This site mixes carboxylates with aromatic and aliphatic side chains, on a surface made mostly of helices. A binder has to cover the greasy patches without stranding the polar groups beside them, which give up water when buried. The target is a DUF7674 domain-containing protein from Pirellulaceae, possibly one domain of it, and the binder is a nanobody.

Target sequence: MIDRAEMMQAIVSSCPAFAADYDAFVAEWKDESEIPYYLALGGFAQYVISLLETADRLRLQAAFEMIERLHIEGDKYVREAATTGILESLQNTSLHSQTKPDQFLEFLRPVSLRYWRKLEEFWEKGTIITDD

Starting nanobody: DVQLVESGGGLVQPGGSLRLSCAASGDIGSINMMGWYRQAPGKQRELVATIMRAGSAEYADSVKGRFTISRDNAKNTVYLQMNSLRPEDTAVYYCNAVELFPGFKFARYWGQGTLVTVSS

Predicted starting complex, target first:
Amino acid sequence: MIDRAEMMQAIVSSCPAFAADYDAFVAEWKDESEIPYYLALGGFAQYVISLLETADRLRLQAAFEMIERLHIEGDKYVREAATTGILESLQNTSLHSQTKPDQFLEFLRPVSLRYWRKLEEFWEKGTIITDD
Amino acid sequence: DVQLVESGGGLVQPGGSLRLSCAASGDIGSINMMGWYRQAPGKQRELVATIMRAGSAEYADSVKGRFTISRDNAKNTVYLQMNSLRPEDTAVYYCNAVELFPGFKFARYWGQGTLVTVSS
């Protein structure tokens, strides 16, 4: 079970090329008593988008395998964070310059794809996102 | 650009309630996260609560069960409902927004703060 305290370490371990960006993010919040984990996950989403921009398929596969692990092995907090911290940010068209969210569909694993679709429904109809 | 204006602070007795509001102007559709921080005199500014565009929220342990953050995207407004207030909740409360941009860029926006005093 991956919990809140382990989440970012697990991500960086699975996606080591993100480590420098994560360290820069942590340094920006050094004057705060707590790191906003959802914002750090927004940083991971920016990293994943950069992989799409450079067509780095191996790292994209590793990133989405990690996201799937968060949905399967995460506790309630981590599962929600994977959806509303990571997937939500990947769907944010403001973070894409020459890419678009639908390009991630081929990389989404089965559980993460279900949550991806729940997010789409939320944006279209306001449907509350529930845990499986 | 995003500008944040807080309101709703004041003096309240222990056990009381206050509702803070933060009205945002500008392009709010690009804001990934909104939230509230607080700073008491002589202390480090601390996170109170955050809320994502789809409404998922996170709370500091010290306020869980007592504070509720909510977001009304149609009004470009974030709220903090503060119940069961304690003297240690006394602080200036700051609205915060974070906008993420392509290329690992982000911007942090802060309101000017609203004072909450919990005292008998």

Nothing here is measured: structures and binding effects alike are computational predictions. Numbering is sequential along each chain, with no antibody scheme. Each variant is compared with the parent sequence, the best design so far.

## P102A

Binder P102, in CDR3, rests against target S94 and L95. As a result of P102A, predicted affinity is neither gained nor lost. Alanine keeps the L95 contact, so the proline ring seems dispensable.

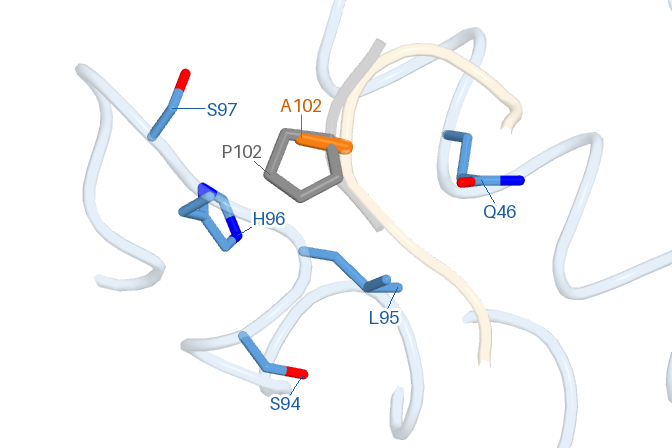
P102A near target S94 and L95, with the old side chain gray, the new one orange and target residues blue. Throughout, dashed lines are the polar contacts of just the one model drawn; some don't hold up in repeat predictions, and the text doesn't count them.

## P102Q

The same proline, beside target S94 and L95, becomes glutamine. The predicted effect on binding is neutral. Glutamine touches L95 and hydrogen-bonds to target S97, a bond that may only replace one to water.

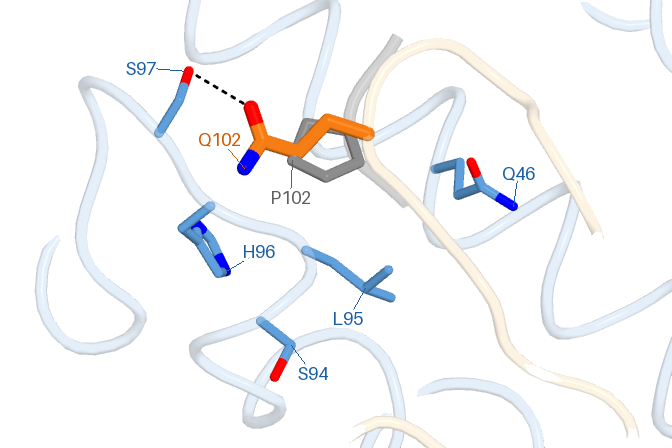
P102Q with target S94, L95 and S97.

## R53N

In CDR2, binder R53 packs against target W123 and hydrogen-bonds through its backbone to target E88. R53N yields an equivalent binder in the prediction. Asparagine loses W123, keeps the backbone bond and adds another bond to E88. The positive charge appears unnecessary.

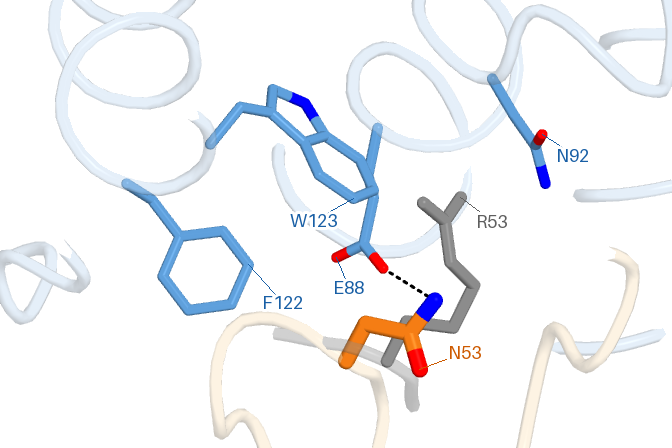
R53N with target E88 and W123.

## K105Q

Binder K105, in CDR3, makes a backbone hydrogen bond to target Q46. K105Q is predicted to be binding-neutral. The bond persists, as expected of a contact that does not use the side chain.

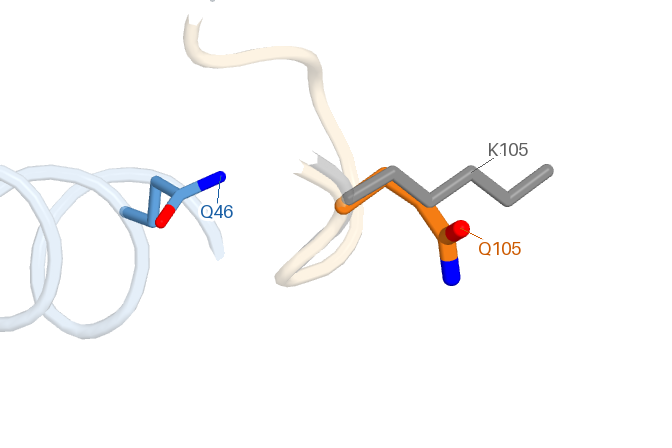
K105Q with target Q46.

## S56G

Binder S56, in CDR2, sits against target Y38, E80 and T84, hydrogen-bonding to the last two. As a result of S56G, predicted affinity rises sharply. Glycine only grazes these residues, while binder E58 picks up contacts with target Y37 and the Y38 backbone.

Giving up hydrogen bonds can pay. The serine may have crowded a tight spot, or glycine may permit a backbone shape that seats the loop better. This variant becomes the parent sequence.

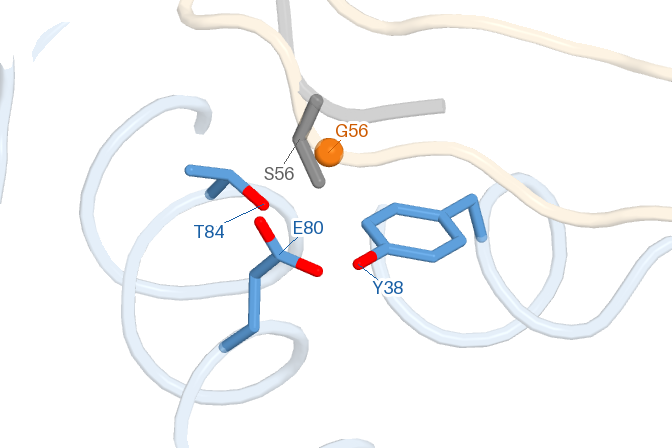
S56G with target Y38, E80 and T84.

## G56S/F101G

Binder G56 lies lightly against target Y38, E80 and T84, and F101 in CDR3 bonds through its backbone to target Q46. The predicted effect of G56S/F101G is strongly detrimental. Serine regains its old bonds, G101 keeps the Q46 bond, and binder E58 loses target Y37. Undoing S56G could explain the drop, leaving the cost of F101G unknown.

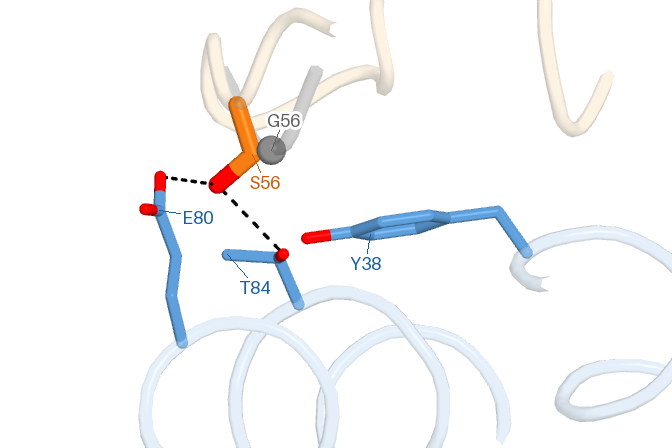
G56S with target Y38, E80 and T84.

## M33I

Binder M33, in CDR1, covers target P36, Y38 and L39. With M33I, the computed verdict is an equivalent binder. Isoleucine gives up P36 but holds the other two, which suggests that either hydrophobic shape serves.

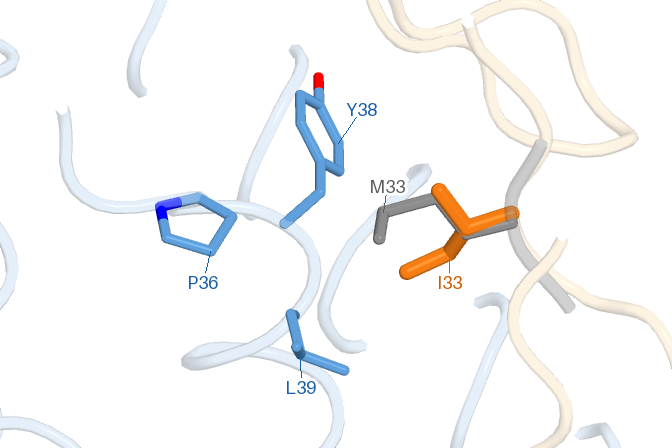
M33I with target P36, Y38 and L39.

## G55S

Binder G55, in CDR2, just brushes target E80. G55S is a predicted loss for binding. Serine makes only glancing contact with E80 and target T84, so the contacts offer no clear explanation.

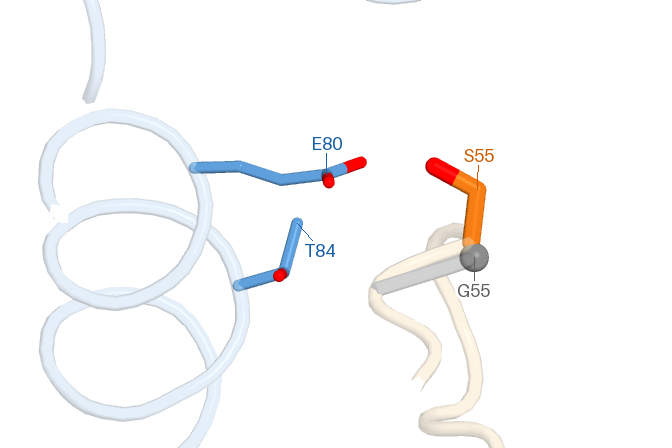
G55S with target E80 and T84.

## G55Y/G56Y

Both binder glycines skim target E80, and G56 also skims Y38 and T84. As a result of G55Y/G56Y, much predicted affinity is lost. Y55 reaches target F122 and Y56 meets Y38, but binder R53 and A54 lose their backbone bonds to target E88, although R53 gains a salt bridge to it. The added bulk probably displaces the loop; neither tyrosine can be blamed separately.

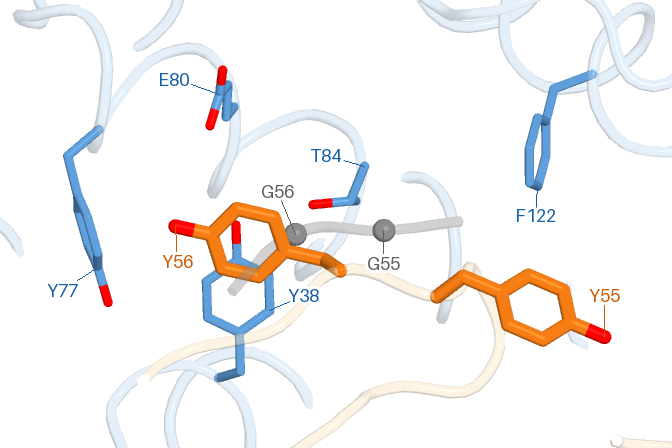
G55Y/G56Y with target Y38, E80, T84 and F122.

## F104P/F106Y

In CDR3, binder F104 lies against target D21, Q46 and Y47, with a backbone bond to Q46, while F106 packs against target F25 and E28. The predicted effect of F104P/F106Y is favorable. Proline makes little contact, but binder G103 now bonds to Q46. Y106 packs against target E28 and L39 and hydrogen-bonds to E28 and W29.

Tyrosine plausibly suits this partly polar patch, and proline may stiffen the loop, but their contributions cannot be separated. Both edits enter the parent sequence.

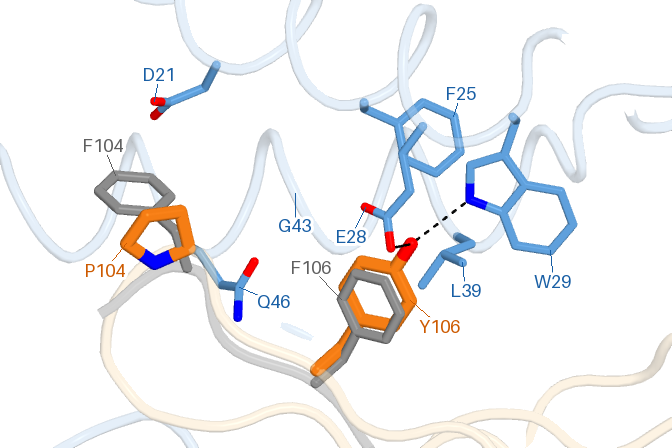
F104P/F106Y with target D21, F25, E28, W29, L39 and Q46.

## L100N/Y106W

Binder L100, in CDR3, touches target G42 and L95, while Y106 contacts target E28, W29 and L39. L100N/Y106W yields a severely impaired binder in the prediction. Asparagine retains only L95, and tryptophan only E28, without the hydrogen bonds. Binder K105 also loses its bond to target Q46. A polar amide on a greasy patch, the missing hydroxyl, or both could be responsible.

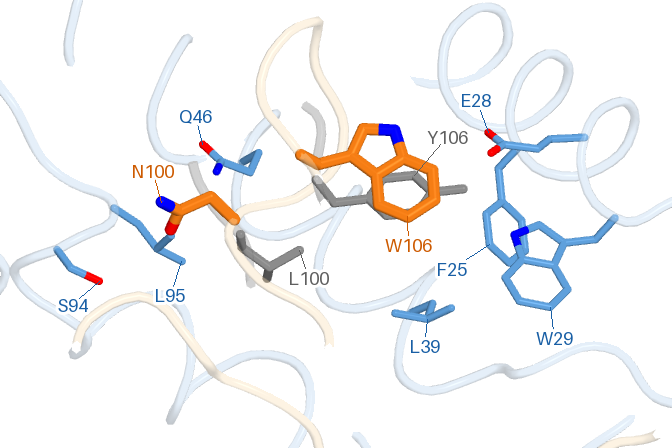
L100N/Y106W with target E28, W29, L39 and L95.

## E58D

Binder E58, in CDR2, forms a salt bridge with target R4, packs against target Y37, Y38 and Y77, and hydrogen-bonds to Y77. E58D is a predicted gain for binding. Aspartate keeps all but the Y37 contact, and binder L47 in the framework gains a backbone bond to target S33. The shorter side chain may hold the same partners while giving up less freedom of motion. E58D joins the parent sequence.

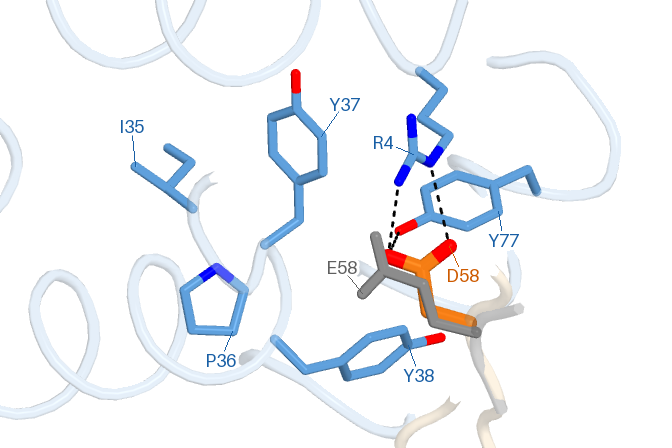
E58D with target R4, Y37, Y38 and Y77.

## G55N/G103R

Binder G55 grazes target E80, and G103 bonds through its backbone to target Q46. As a result of G55N/G103R, predicted affinity neither rises nor falls. Asparagine makes little contact, while arginine forms a salt bridge with target D21 and packs against Q46 in place of the backbone bond. The new ion pair may just offset what is lost, or the two edits may cancel.

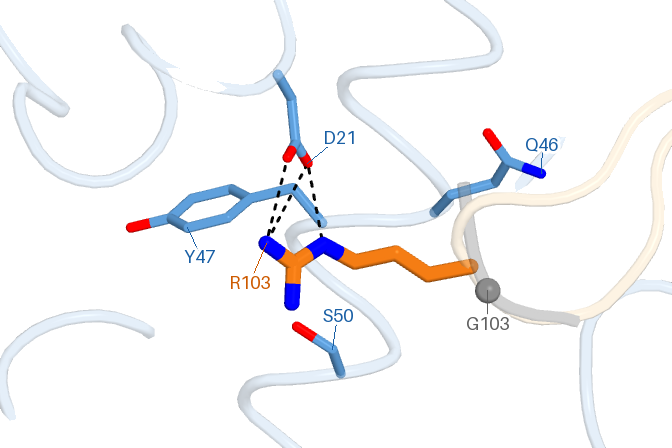
G103R with target D21 and Q46.

## K105Y

Binder K105 still meets target Q46 through its backbone. The computed effect of K105Y on binding is neutral. Tyrosine preserves that bond, as glutamine did, supporting the view that this side chain matters little.

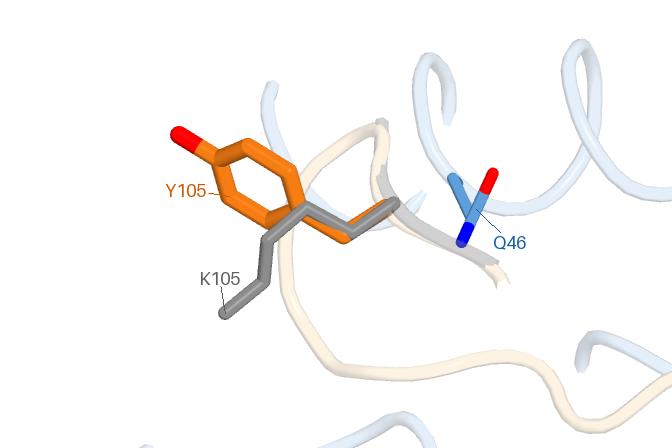
K105Y with target Q46.

## G55S in the current parent sequence

Binder G55, still just brushing target E80, again becomes serine. This time the predicted verdict is an equivalent binder. Serine stays at the fringe of E80, and binder A54 loses contact with target T84 and W123. The contacts do not explain why the earlier penalty disappears, so an outcome in one background need not transfer to another.

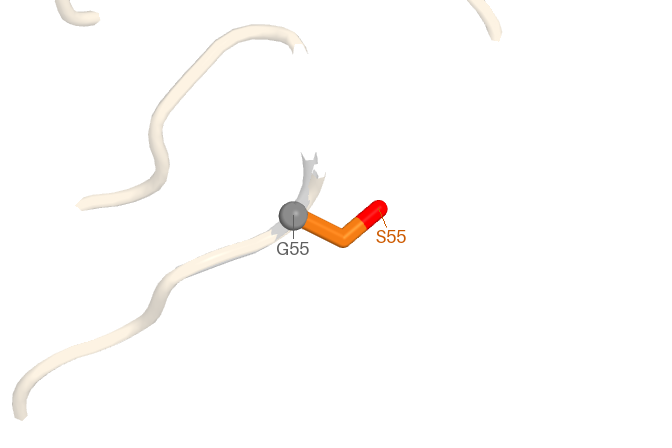
G55S, with no target residue close enough to be drawn.

## G29Q

Binder G29, in CDR1, lies at the edge of the interface near target S94. G29Q is predicted to be binding-neutral. Glutamine hardly engages S94 either, and probably stays mostly in solvent.

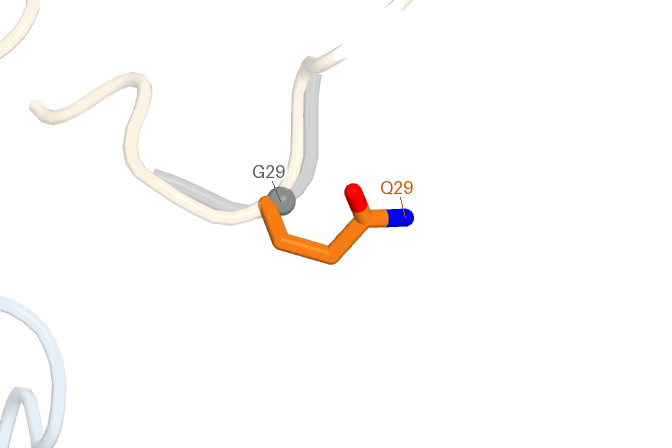
G29Q, with no target residue near enough to show.

## R53G/Y106I

Binder R53 touches target W123 and bonds to E88, while Y106 packs against target F25, E28 and L39 and bonds to E28 and W29. As a result of R53G/Y106I, predicted affinity is lost. Glycine keeps the backbone bond to E88, but isoleucine is left with only a faint touch on L39. Since R53N was tolerated, losing the tyrosine is the likelier cause, though glycine could also loosen CDR2.

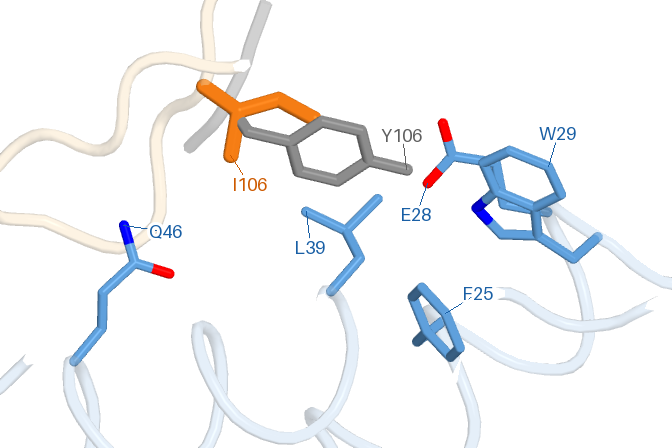
Y106I with target F25, E28, W29 and L39.

## What this target wants

The best design carries S56G, E58D, F104P and F106Y. It is predicted to bind far better than the starting nanobody, with a confidently modelled interface.

Final sequence: DVQLVESGGGLVQPGGSLRLSCAASGDIGSINMMGWYRQAPGKQRELVATIMRAGGADYADSVKGRFTISRDNAKNTVYLQMNSLRPEDTAVYYCNAVELFPGPKYARYWGQGTLVTVSS

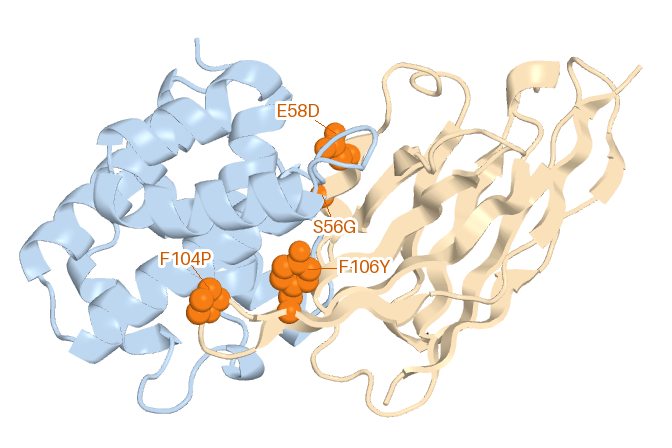
The final complex, with the target pale blue, the binder pale orange and side chains that differ from the start as orange spheres.

In CDR2, the predictions favor a close fit: glycine at binder position 56, against target Y38, E80 and T84, and a short acid at 58, facing target R4 and Y77. The backbones of binder 53 and 54 hold target E88.

In CDR3, they favor tyrosine at 106, offering a ring and a hydroxyl to the patch around target F25, E28, W29 and L39, together with proline at 104. Leucine at 100 is worth keeping against target G42 and L95, although it was never edited alone. The backbones of binder 101, 103 and 105 hold target Q46.

Elsewhere, a hydrophobic residue at binder 33 covers target Y38, and framework Q44, R45 and L47 engage the target loop around D31 to P36. Binder positions 29, 53, 102 and 105 tolerate the single edits tried.

The predictions argue against serine at 56, paired bulky residues at 55 and 56, and replacing Y106, though that warning rests on double edits. Glycine remains the safest choice at 55. An extra hydrogen bond or salt bridge is not by itself a reason to expect tighter binding.